# Fitting a minibinder to the Bdellovibrio protease spb1

How does a small helical protein hold on to a surface made largely of loops and short strands? The site considered here, on the serine protease spb1 from Bdellovibrio, mixes nonpolar side chains with exposed backbone. A binder has to cover the greasy parts, satisfy any polar groups it buries and keep its own fold while doing so.

The target sequence is: MKVLLLLISIGAFLGCARPDYISAQEWQRLNGNPLPANTCTGEFKALGICARLQWTKTPNSTEAQEFLLELQGDTSLFDDISIILWMPSMGHGSAPVKIEKLSATQYRITNVYFIMPGDWDVRMSLKKSGQTLDQLFIPLMVP

The starting binder, 64 residues long, is: QQQFQNEDEFREYMKKMMKLQKKHFEEFLKAEVKDPKKRKRLRKKFDKKMAEYYEKKFEQFLAQ

Structure prediction before any mutation:
Amino acid sequence: MKVLLLLISIGAFLGCARPDYISAQEWQRLNGNPLPANTCTGEFKALGICARLQWTKTPNSTEAQEFLLELQGDTSLFDDISIILWMPSMGHGSAPVKIEKLSATQYRITNVYFIMPGDWDVRMSLKKSGQTLDQLFIPLMVP
Amino acid sequence: QQQFQNEDEFREYMKKMMKLQKKHFEEFLKAEVKDPKKRKRLRKKFDKKMAEYYEKKFEQFLAQ
């Protein structure tokens, strides 16, 4: 048994990879069916909080969008959330979204304008006393 | 599919959409970009991309 094989396999995981952007068809499938109860759209890894985004309609670049943000985990760990829309290929975002807290675990996000087609992030930060504790970027390909 | 009865109707729709998209882009700049030089660079890039996008949309309208 040679130890050399273990060293090679460990080193391969240090490379940077960009997330694959979720296509409009994938988002339509996810939002046209009940949300999988046991899966997250993404995870705030530092705080261990699962985020699920449920869109009211297929994301598009022609009208205002809206989603429900559902959080699973200890939501007492933060006191504020910020959300911005960012277009990495263009180096800009969109107008500020509107965030309405419905409960400790649910937020309604409106004024979501993907102002042109392309690759977008929904960039979310959990904060306490103005300090960012965790971040989650949800990639989306908008038609 | 939304169908436009004539070219003028399509052009008015495109002008409305361009104004709305520009409005939301300017709101982004107001909220997130303080540096006037960066604002100018981002505006040029945005305007060019929007012109290309709407030229393509108009060509698609004419081809239908």

All structures here are computer models, so every effect on binding is a prediction rather than a measurement. Each step mutates the parent sequence, meaning the best design so far, and is compared with it. The binder meets the target with its first and second helices.

## Contacts along both helices

The binder's K49, in the second helix, rests against the target's M90. What does K49P do? Computed binding goes down, and the model can no longer place the binder reliably. Proline lacks a backbone NH and probably disturbs the helix, besides removing the long chain that lay on M90.

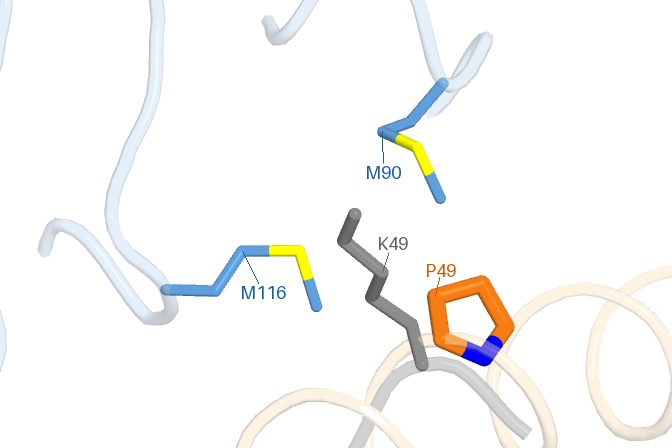
K49P near the target's M90 and M116, with the old side chain gray, the new one orange and target residues blue. The close-ups each come from a single predicted structure, whose polar contacts are dashed; the discussion ignores those that don't recur across predictions.

In the first helix, E27 touches the target's A95. How does E27V fare beside this small nonpolar residue? It sends computed binding down and leaves the binding mode uncertain. Valine is shorter and branches close to the backbone, so it may both reach less well and suit the helix less.

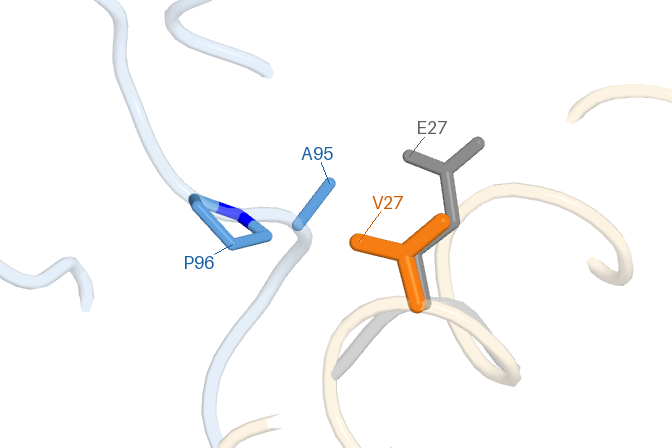
E27V, overlaid on the earlier design's pose, near the target's A95 and P96.

The binder's Q21 lies on the target's I115 and hydrogen bonds to its backbone. What happens with Q21M, which has no amide? Computed binding holds level. Methionine loses the bond but touches both I115 and M116 of the target, while the binder's M50 loses contact with M116. The gains and losses may simply cancel.

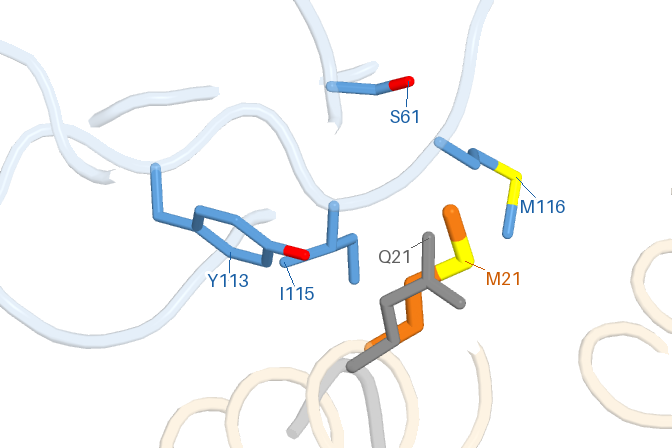
Q21M beside the target's S61, Y113, I115 and M116.

The binder's Y53 leans on the target's P117. Does removing its hydroxyl with Y53F matter? Computed binding is essentially unchanged. Phenylalanine still meets P117, suggesting that the ring makes this contact, as aromatic rings often do with proline.

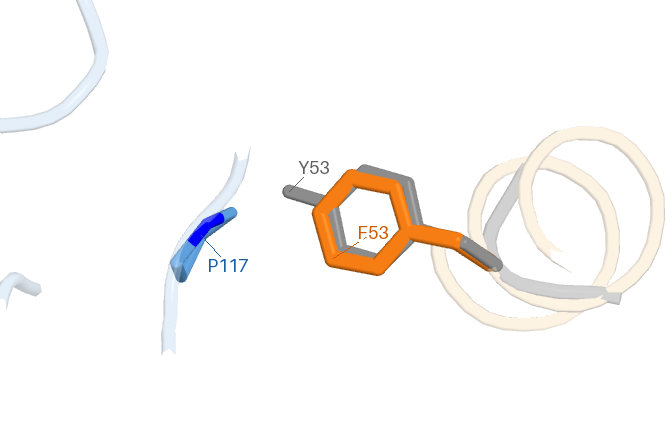
Y53F beside the target's P117, with the old binder overlaid on the new pose.

## The first helix and the target's A95 region

The binder's H24 touches the target's A95, Y113 and I115, and shares a backbone-to-backbone hydrogen bond with A95. What comes of H24R? Computed binding stays about where it was. Arginine keeps these contacts and adds a hydrogen bond to Y113, whose benefit may be offset by the cost of fixing a flexible chain in place.

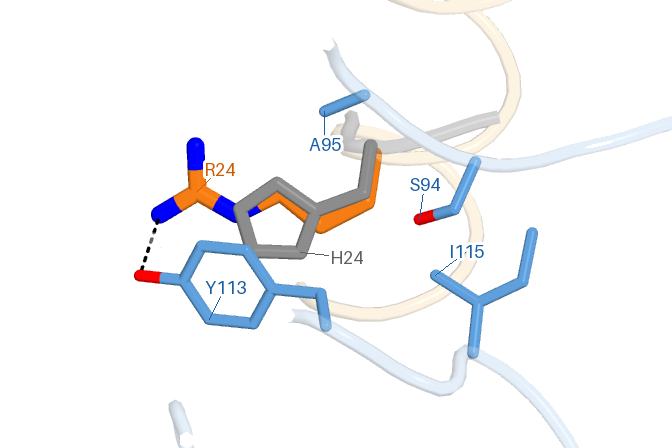
H24R among the target's S94, A95, Y113 and I115.

Farther along, E32 only grazes the target's I84. What does E32V do at this edge? Computed binding goes down sharply, and no dependable arrangement of the complex emerges. So faint a contact does not explain the loss, though valine may again be unsettling the helix.

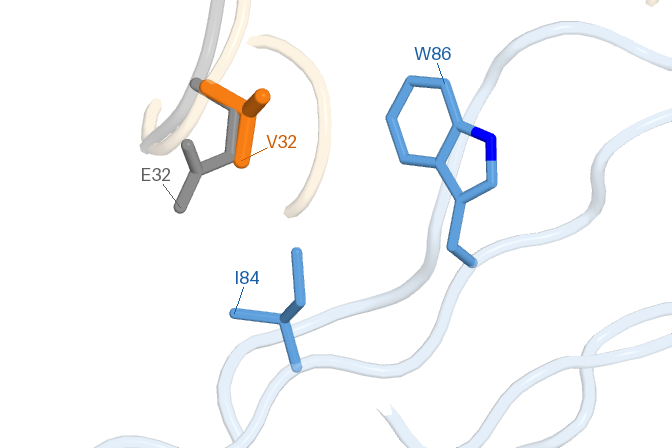
E32V, overlaid on the earlier design's pose, near the target's I84 and W86.

Back at H24, still nestled against the target's A95, Y113 and I115, what about H24Y? Computed binding goes up by a large margin, and this becomes the parent sequence. Tyrosine keeps the histidine's contacts and also reaches the target's N111, forming a hydrogen bond there. The binder's L20 and Q21 now touch the target's Y113, although M50 loses its contact with M116. A larger, rigid ring with a polar tip probably fills this spot better than histidine or arginine.

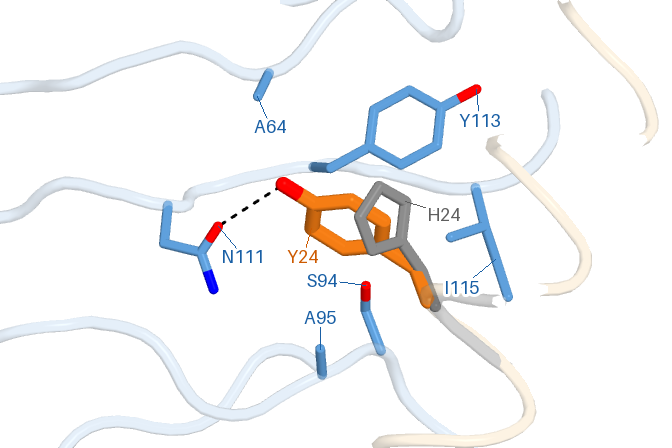
H24Y among the target's A95, N111, Y113 and I115.

## The second helix and the target's P117

How does Y53K fare, putting a charged chain where the binder's ring covers the target's P117? Computed binding goes down. Lysine only brushes the target's S61 and P117, and likely makes a poor substitute for a flat aromatic face.

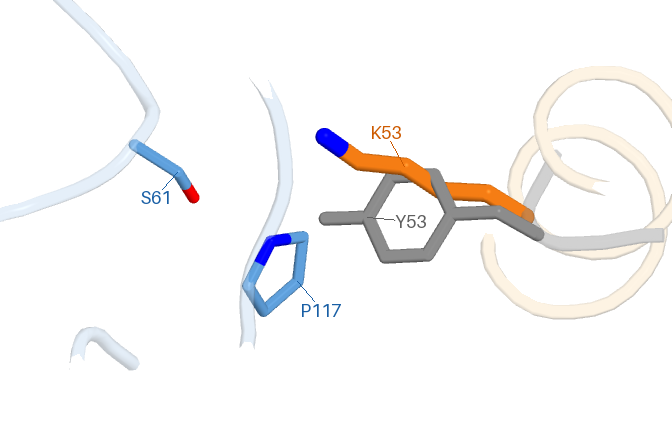
Y53K near the target's S61 and P117.

The binder's D47 has no lasting contact with the target. What follows from removing its charge with D47N? Computed binding goes up, and the mutation joins Y24 in the parent sequence. Asparagine makes no lasting contact either, so the interface offers no explanation. An effect on the binder's charge or fold is possible.

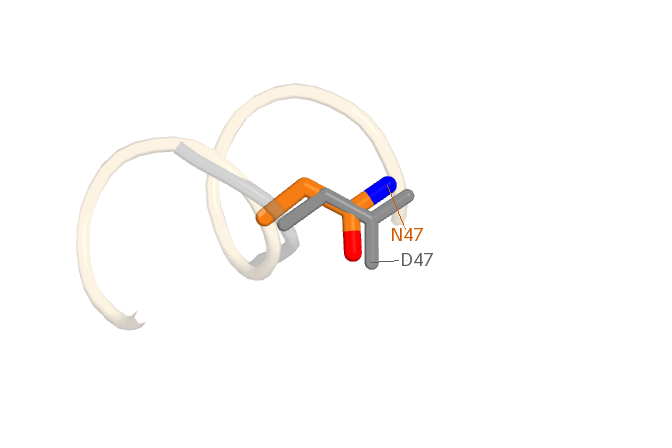
D47N, with no target residue close enough to be drawn.

With N47 in place, Y53 still sits on the target's P117. What does Y53K do now? Once more, computed binding goes down. This time lysine does lie against P117, which suggests that touching the proline is not enough and the ring itself matters.

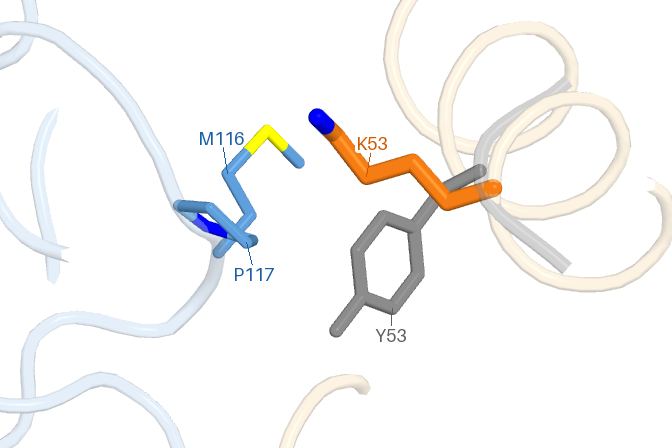
Y53K near the target's M116 and P117.

## The middle of the interface and its neighbors

The binder's Y24 contacts the target's A95, N111, Y113 and I115, while A31 touches the target's P96. What is the effect of Y24D+A31P? Computed binding goes down steeply, and the binder's position becomes unclear. Aspartate puts a short, charged group where the ring was, and proline may distort the helix. Either could be responsible, and this step cannot separate them.

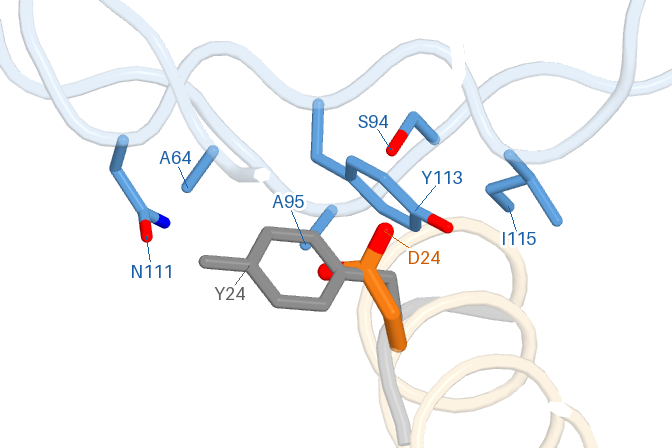
Y24D, overlaid on the earlier design's pose, near the target's A95, N111, Y113 and I115.

The binder's F25 presses against the target's H92. How does the smaller, polar side chain of F25N fare? Computed binding goes a long way down, with no trustworthy placement of the binder. Asparagine probably leaves the space beside H92 unfilled.

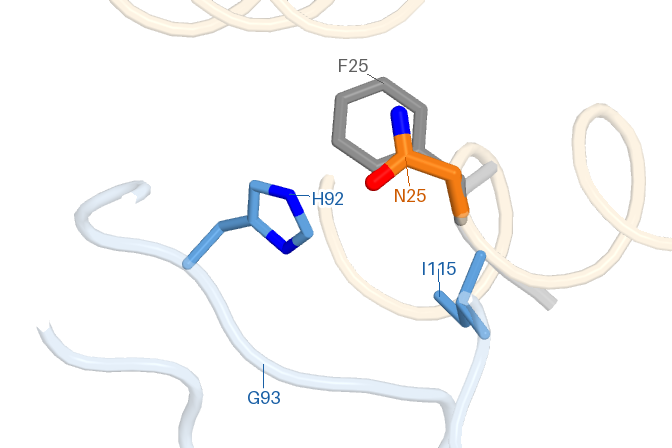
F25N, overlaid on the earlier design's pose, near the target's H92, G93 and I115.

The binder's Q21 touches the target's Y113 and I115 and bonds to the I115 backbone, while Y53 covers the target's P117. What does Q21R+Y53K bring? The pair takes computed binding down. Arginine preserves the glutamine's contacts, including the hydrogen bond, and lysine meets the target's M116 and P117. Since Y53K alone is unfavorable on this parent sequence, it could account for the drop, and the effect of Q21R remains open.

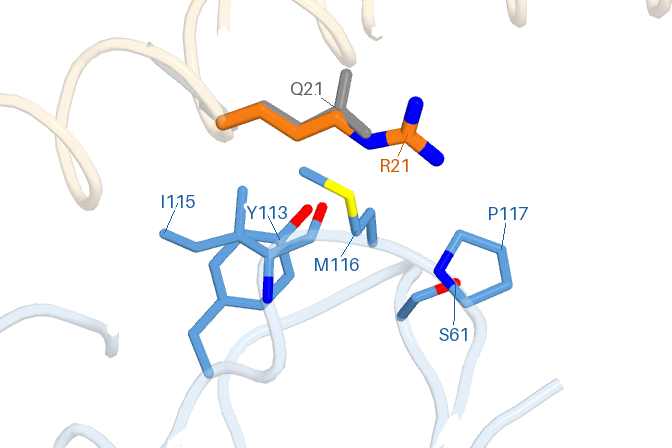
Q21R beside the target's Y113, I115 and M116.

The binder's Q3 sits in a loop with no persistent target contact, and M17 touches the target's T62. What happens with Q3K+M17I? Computed binding goes up, and both mutations enter the parent sequence. K3 forms no persistent contact, and I17 still meets T62. Isoleucine might fit more snugly or the added charge might help, but the contacts do not say, and neither mutation is tested alone.

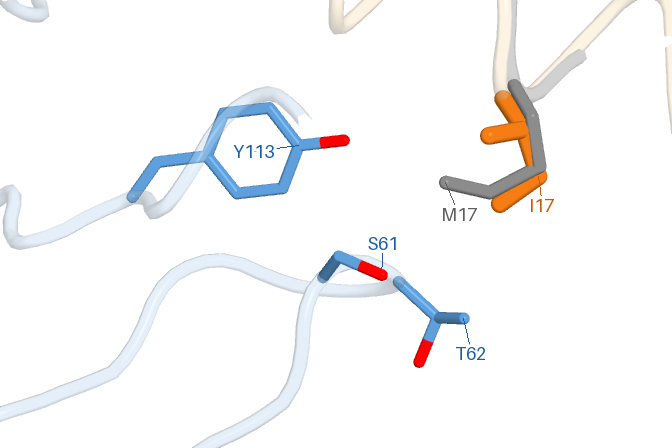
M17I near the target's S61, T62 and Y113.

The binder's L20 lies against the target's E63 and Y113. What does trimming it with L20A do? Computed binding hardly moves, so L20 stays. Alanine keeps Y113 and loses E63. Meanwhile, the binder's Q21 switches its hydrogen bond from the backbone of the target's I115 to that of S61, and F25 gains contact with I115. Small adjustments seem to absorb the lost bulk.

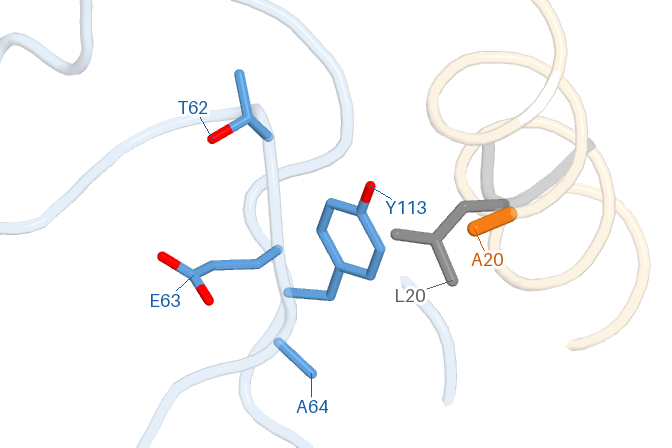
L20A beside the target's T62, E63, A64 and Y113.

The binder's M50 now just skims the target's M116. How does M50L compare? Computed binding is much the same, and M50 is retained. Leucine sits more fully on M116, the binder's F25 and F46 gain the target's I115 and H92 respectively, and Q21 bonds to the target's S61 backbone. However, the binder's K45 loses its hydrogen bond to the target's M90 backbone, which may balance those gains.

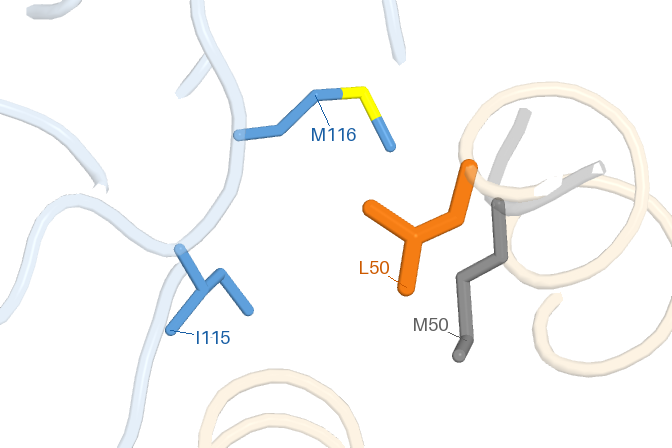
M50L near the target's I115 and M116.

Finally, what does F25W do, enlarging the binder's ring against the target's H92? Computed binding goes down heavily, and the model finds no convincing way to dock the binder. Tryptophan may be too bulky. Together with F25N, this suggests a space closely matched to phenylalanine.

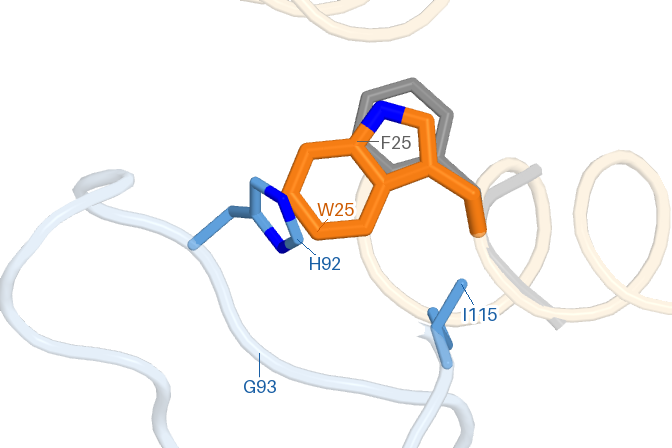
F25W, overlaid on the earlier design's pose, near the target's H92, G93 and I115.

## What this surface asks of a binder

The best design carries Q3K+M17I+H24Y+D47N. Its computed binding is far above that of the start, and its interface is modeled with confidence.

Its sequence is: QQKFQNEDEFREYMKKIMKLQKKYFEEFLKAEVKDPKKRKRLRKKFNKKMAEYYEKKFEQFLAQ

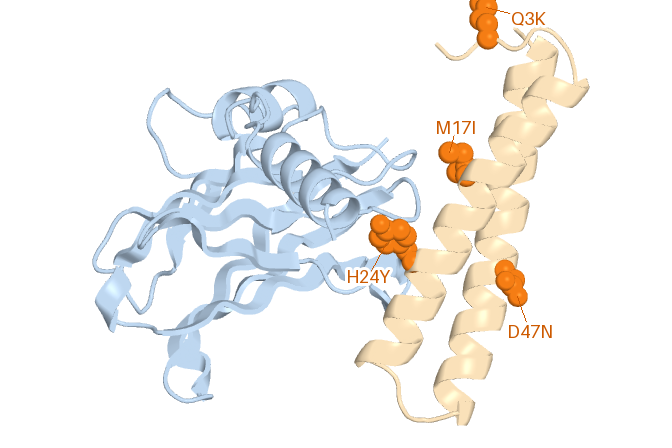
The final complex, with the target pale blue, the binder pale orange and side chains that differ from the start as orange spheres.

The predictions favor an interface built around aromatic side chains. Binder position 24 does best with tyrosine, which lies against the target's A95, Y113 and I115 and hydrogen bonds to N111. Position 25 favors phenylalanine against the target's H92, and position 53 takes tyrosine or phenylalanine over the target's P117. The binder's F28 spans the target's W86, H92, G93 and S94, F46 covers I115 and M116, and K45 bonds to the M90 backbone, though none of these three is mutated here.

Other binder positions look more forgiving: 20 accepts alanine, and 21 and 50 accept methionine and leucine respectively. The predictions also favor N47, and K3 together with I17, for reasons the contacts leave unexplained.

They argue against proline at 49, valine at 27 or 32, lysine at 53, asparagine or tryptophan at 25, and aspartate at 24 combined with proline at 31. On this target, the models appear to reward intact helices that present rings of the right size, with polar groups placed where a partner is within reach.